A tyrosine on a helix, with a phenylalanine about a turn away and leucines close by, is the most distinctive residue of the surface we are looking at. It belongs to our target, a STAS/SEC14 domain-containing protein from Cytophagales, possibly just one domain of it.

Here is the target: MITEVFSAPYATASYDSETLCITLVWNGSPTKDEYKQPFLAMIAFGRKTRVDSMLSDISQQGIISPDNRKWFEKEMMPQAVEAGLKRAAIVTNGNAFKLYYINLILSAVNKFPIVTKLFNKRPEAYEWLHSFQVAAVKK

And here is the starting binder, a nanobody of 114 residues: QVQLQESGGGLVQAGGSLRLSCAASGSTDGIEPMGWYRQAPGKQREFVAISGYELKMYAGSVKGRFTISRDNAKNTVYLQMNSLEPEDTAVYYCNVELDVKEYWGQGTQVTVSA

Backbone model:
Amino acid sequence: MITEVFSAPYATASYDSETLCITLVWNGSPTKDEYKQPFLAMIAFGRKTRVDSMLSDISQQGIISPDNRKWFEKEMMPQAVEAGLKRAAIVTNGNAFKLYYINLILSAVNKFPIVTKLFNKRPEAYEWLHSFQVAAVKK
Amino acid sequence: QVQLQESGGGLVQAGGSLRLSCAASGSTDGIEPMGWYRQAPGKQREFVAISGYELKMYAGSVKGRFTISRDNAKNTVYLQMNSLEPEDTAVYYCNVELDVKEYWGQGTQVTVSA
Repeated sequence: MITEVFSAPYATASYDSETLCITLVWNGSPTKDEYKQPFLAMIAFGRKTRVDSMLSDISQQGIISPDNRKWFEKEMMPQAVEAGLKRAAIVTNGNAFKLYYINLILSAVNKFPIVTKLFNKRPEAYEWLHSFQVAAVKK
Repeated sequence: QVQLQESGGGLVQAGGSLRLSCAASGSTDGIEPMGWYRQAPGKQREFVAISGYELKMYAGSVKGRFTISRDNAKNTVYLQMNSLEPEDTAVYYCNVELDVKEYWGQGTQVTVSA
């Protein structure tokens, strides 16, 4: 079952109860307050509902302010860990500017016990996230 | 609107050095990463270096030989190219990102002779 967690012109987040995964898709350059909103909604959702993994598609995401990058590391990441997030996939088209921002994000995420991987396409990212469920179940 | 002006290209012998410059003008508020790409004849355009406020990144093929730097007051990025090799021959393009839009210069030719 797919549940809408957040929806705005600049970002959407949906939850799949079969995979315990939130998919976050960005569109454009959010304002300082807009950047925070989908994360706050996902944290609130994750307090009531088990969420093991997240896919963040930043292919259409614009510039994120330095203040918001600090907020992500200092405020959002600790709450995601406390809520039980275990794995994150980042999907991007891989251009140099996106890689620059990804390296800043990874510098923050690597301070936390969340397994993170980069992908060029969503199907590959979902396949990787799904592989943890298969491995954990053992035949 | 952002305009980019590259300069500093030319012909140099292998082992030599060149310094490229790229000045951004127009509506430049909010420019953070500025970078360099290059395109050799018959090849796809490839990443060379990028500099923002917090990080500098280089392609593996130029690490240790090329240095990117910025003058933020002038919105100008520089590429110091040392120990040049014939494989560095290409048109070098400056680029910036502002509000999800990429801006590119017209390019400057660098030719490294054996």

Nothing here is measured in a laboratory; the structures and binding effects are all computed predictions. Residues are numbered sequentially along each chain, without an antibody numbering scheme. Each mutant is made from the current lead and compared with it.

We begin with G52L in the binder's CDR2. The starting design has no reliable pose, so we cannot say what this glycine touches. The mutant ranks lower. Its placement is uncertain too, leaving no contacts to interpret.

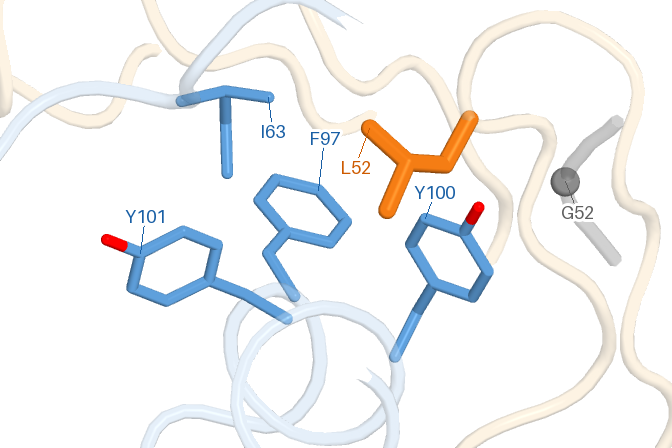
G52L near target I63, F97, Y100 and Y101, with the old side chain gray, the new one orange and target residues blue. Dashes in these pictures mark polar contacts in a single prediction; only those that persist from model to model count as bonds in the text.

Also in CDR2, L55F puts an aromatic ring in place of a leucine whose partners are unknown. This is predicted to be damaging. With still no settled pose, the reason stays open, and we keep the starting design.

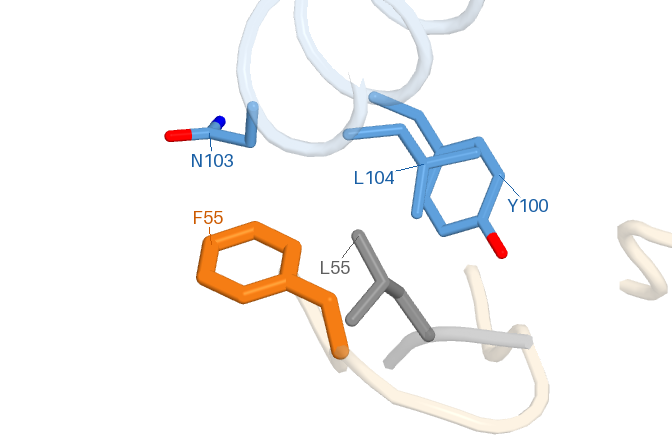
L55F with target Y100, N103 and L104.

In CDR3, N95T replaces an asparagine that likewise has no assignable contacts. The modelled interface improves greatly, and this becomes the current lead. A credible pose emerges, with binder T95 against target F97. Threonine's methyl group may suit the ring, or its branched side chain may steady the strand leading into CDR3.

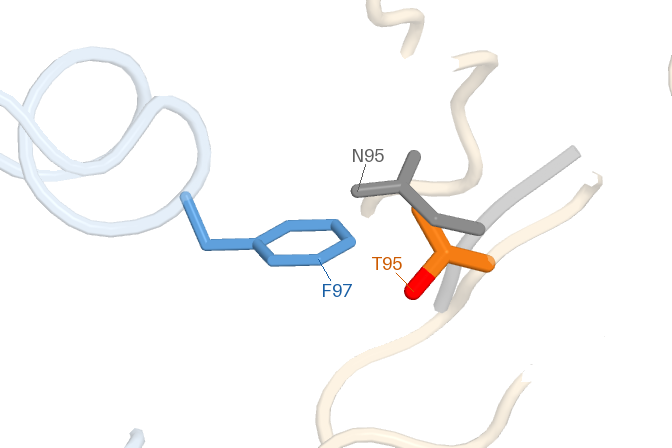
N95T with target F97.

Further along CDR3, D99Y replaces an aspartate that has no persistent contact with the target. The mutant ranks lower. The tyrosine finds no lasting partner either, and although binder I50 gains contact with target A96, the contacts do not explain the decline.

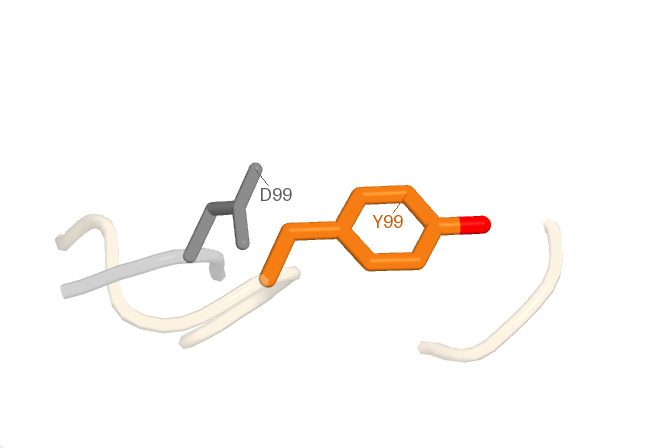
D99Y, with no target residue close enough to draw.

Now take P33K in CDR1, where the proline rests against target F97, Y100 and Y101. The modelled interface deteriorates sharply. No dependable pose remains. A compact, rigid, nonpolar ring probably fits among these aromatics much better than a long, charged lysine.

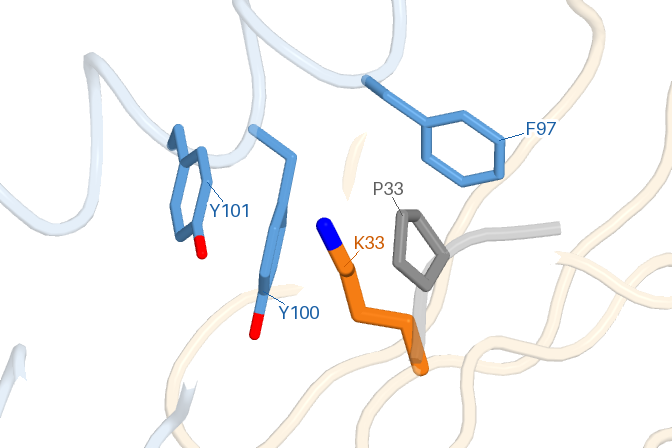
P33K with target F97, Y100 and Y101.

E97N shortens and neutralizes a CDR3 glutamate that lies against target I63 and F97. This mutant ranks far lower, and its pose becomes uncertain. Glutamate may be offering its short hydrocarbon stretch to those nonpolar partners, something asparagine can hardly do.

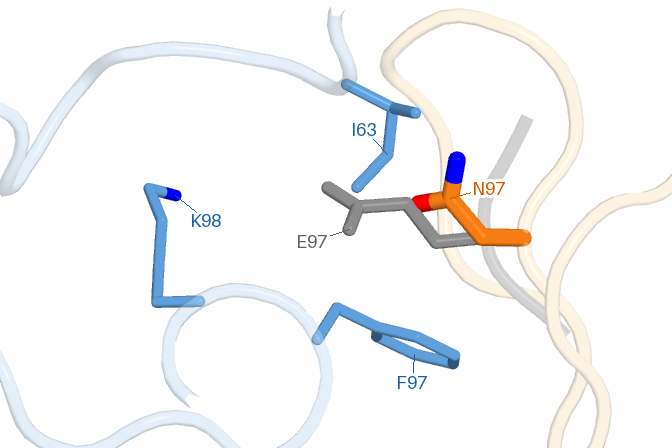
E97N with target I63, F97 and K98.

At the end of CDR3, E102A removes a glutamate that hydrogen-bonds to target N95. The replacement is predicted to be damaging. Alanine keeps no stable contact. Elsewhere, binder E54 gains a salt bridge to target R69 and binder D99 a hydrogen bond to target S29, but these apparently do not make up for losing the glutamate.

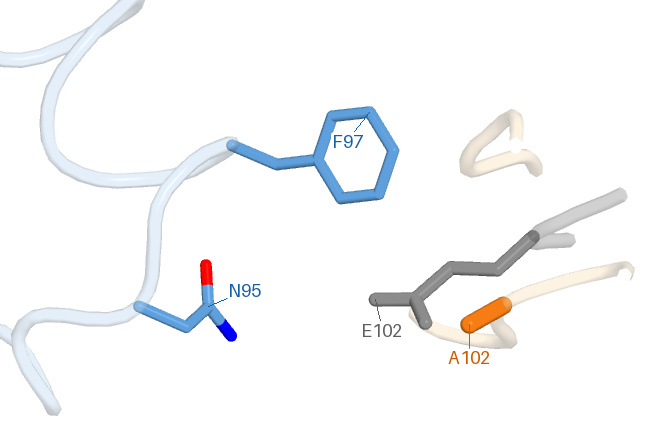
E102A with target N95 and F97.

L98F enlarges a CDR3 leucine that makes no consistent contact with the target. It is predicted to be tolerated, ranking about level, and the current lead stays. Phenylalanine also stays clear of the target, while binder I50 picks up target A96 with no evident benefit.

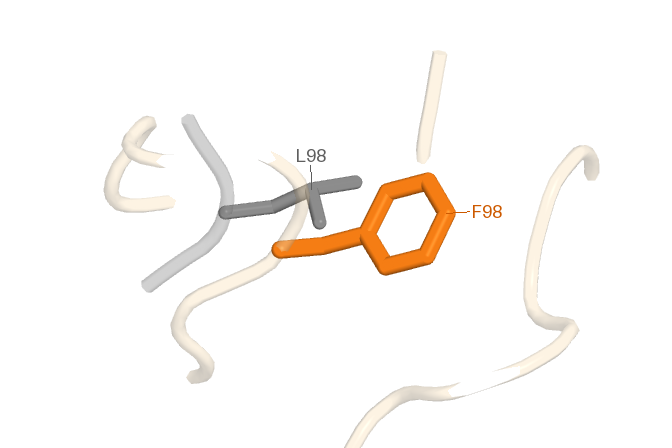
L98F, with no target residue near enough to show.

Back at binder D99, which has no regular partner on the target, D99G removes the side chain altogether. The mutant ranks much lower. The pose is no longer reliable, perhaps because glycine loosens CDR3. A residue can evidently matter without touching the target.

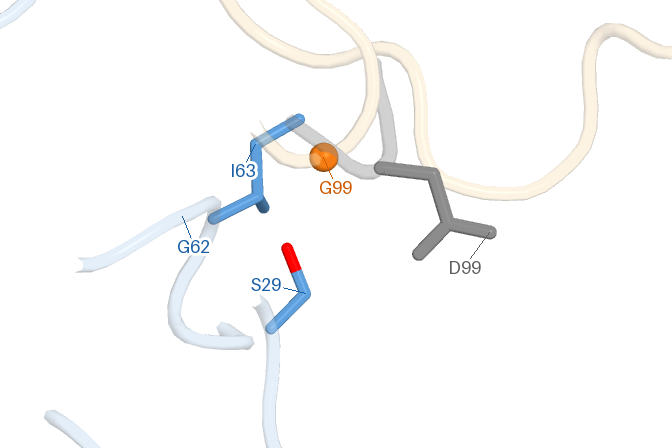
D99G with target S29, G62 and I63.

L98I moves the branch point of that CDR3 leucine, which has no lasting target contact. The modelled interface deteriorates. Isoleucine makes no such contact either. Since leucine and phenylalanine do equally well, branching next to the backbone may be what the loop dislikes.

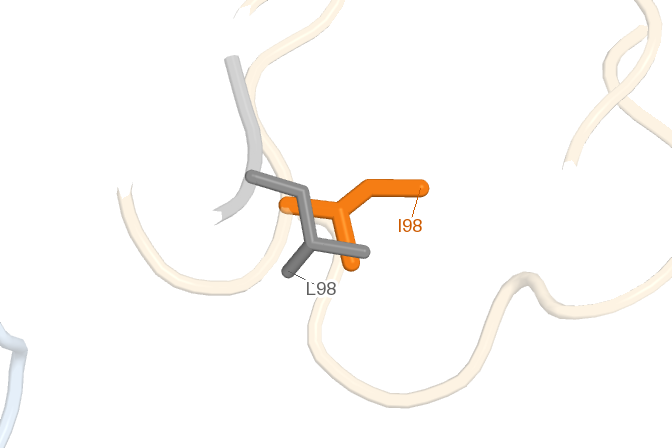
L98I, with no target residue in drawing range.

V96I adds a carbon to a CDR3 valine that only grazes target F97. This ranks lower. Isoleucine grazes the same ring, so the extra bulk brings no new packing, and the cause of the drop is unclear.

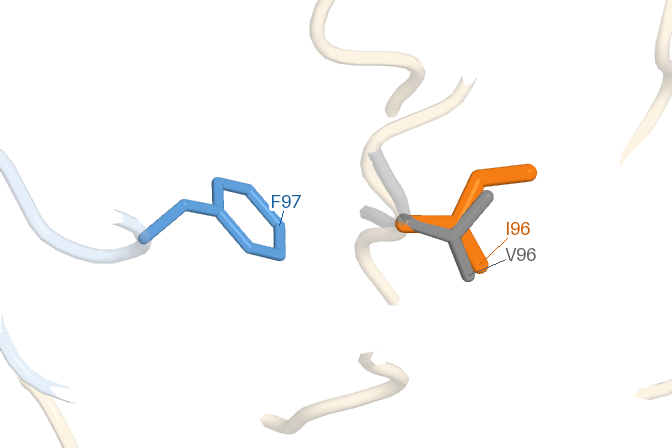
V96I with target F97.

We return to CDR2 for G52T, where the glycine now just brushes target Y100. The replacement is predicted to be severely damaging, and the binder loses its defined placement. Both leucine and threonine fare worse here, suggesting little room for a side chain or a backbone shape that needs glycine.

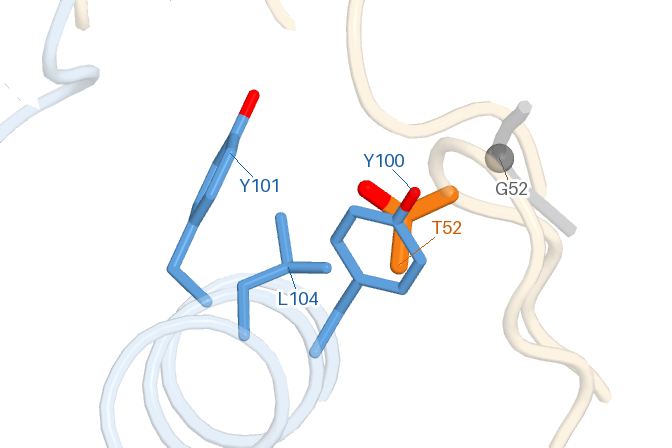
G52T with target Y100, Y101 and L104.

E97L puts a hydrocarbon side chain in place of the CDR3 glutamate lying on target I63 and F97. It is predicted to be advantageous, and joins T95 in the current lead. Leucine keeps both partners and also reaches target Y101. Set beside the asparagine result, this suggests that nonpolar surface counts here and the charge is dispensable.

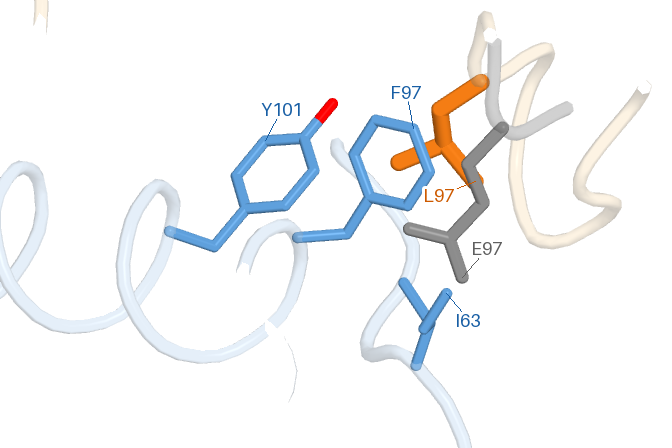
E97L with target I63, F97 and Y101.

In this background we revisit D99Y, with the aspartate now lightly touching target I63, S65 and P66. The mutant ranks lower. Tyrosine does pack against target S65 and P66, so closer contact is no guarantee of progress. With glycine also doing poorly, aspartate may be helping to shape the loop.

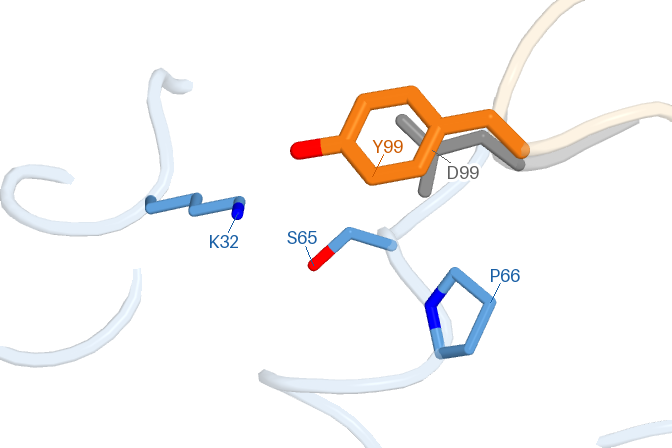
D99Y with target K32, S65 and P66.

L55M changes the CDR2 leucine, which now sits against target Y100, N103 and L104. The ranking is essentially unchanged, and the current lead stands. Methionine meets the same residues, so the two nonpolar side chains seem interchangeable here.

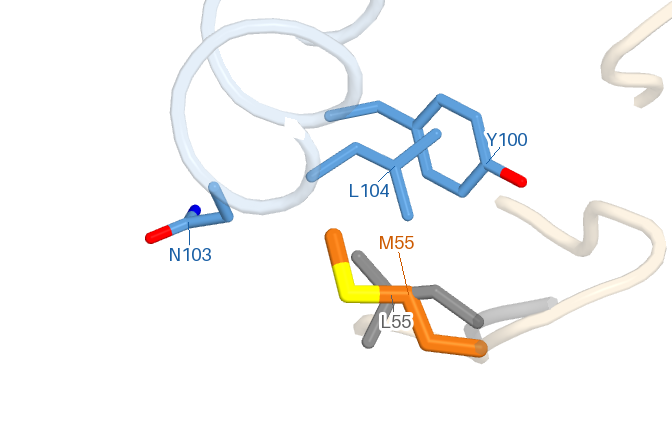
L55M with target Y100, N103 and L104.

T95N restores the original asparagine in CDR3, where threonine contacts target F97. The modelled interface deteriorates. Asparagine still lies against the ring, but binder E102 loses its hydrogen bond to target N95. Threonine is thus preferred in both backgrounds, possibly because it helps position neighboring residues.

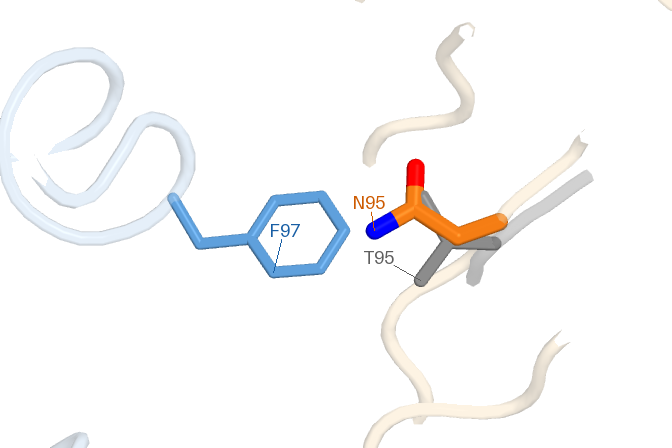
T95N with target F97.

L55Y brings a ring and a hydroxyl to the CDR2 position where leucine meets target Y100, N103 and L104. The mutant ranks higher and becomes the current lead. Binder Y55 packs against target Y100 and L104, and hydrogen-bonds to target N103 and the backbone of target Y100. The backbones of binder Y53 and E54 also gain hydrogen bonds to target Y100. Combining packing with polar contacts probably explains the gain. Phenylalanine, however, is tested only in the starting design, so we cannot isolate the hydroxyl's contribution.

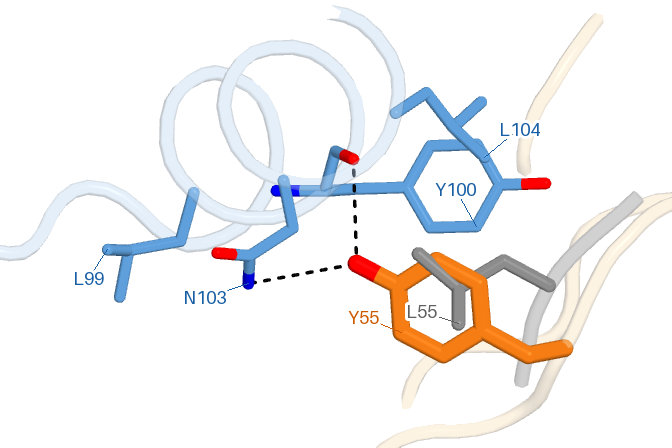
L55Y with target L99, Y100, N103 and L104.

The best design overall carries N95T, E97L and L55Y. It ranks far higher than the start, although its predicted interface is only moderately confident.

Its sequence is: QVQLQESGGGLVQAGGSLRLSCAASGSTDGIEPMGWYRQAPGKQREFVAISGYEYKMYAGSVKGRFTISRDNAKNTVYLQMNSLEPEDTAVYYCTVLLDVKEYWGQGTQVTVSA

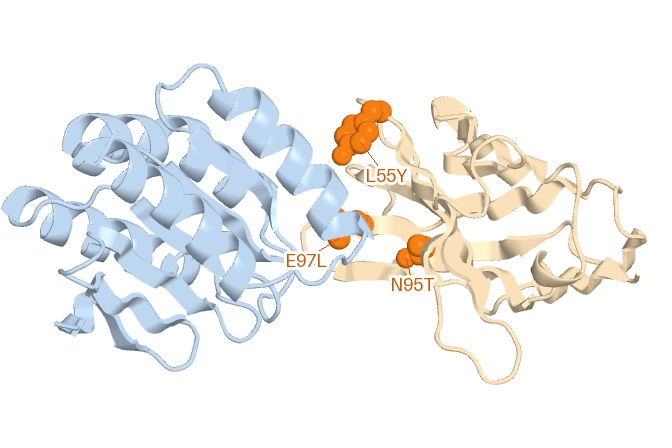
The whole final complex, with the target pale blue, the binder pale orange and side chains that differ from the start as orange spheres.

So what does this target want? The predictions favor a binder that surrounds its aromatic pair, F97 and Y100. Around target F97, they favor threonine at binder position 95, a nonpolar leucine at 97 that also covers target I63, and proline at 33, touching both rings. Glutamate remains preferable to alanine at binder 102, which in the final model lies against target F97.

Around target Y100, they favor tyrosine at binder 55, able both to pack and to hydrogen-bond, supported by binder E32 and the CDR2 backbone. Other contacts, untested by replacement, complete the modelled site: binder Y37, F47 and I50 meet target A96, binder M57 meets target L99 and Y100, and binder V100 covers target I63 through S65.

As for what to avoid, the predictions argue against adding a side chain at binder 52, lysine at 33, a short polar residue at 97, isoleucine at 96 or 98, and trading the aspartate at 99 for glycine or tyrosine. They favor a close nonpolar fit around the target's rings and hydrogen bonds beside it, with the residues that may shape the loops left in place.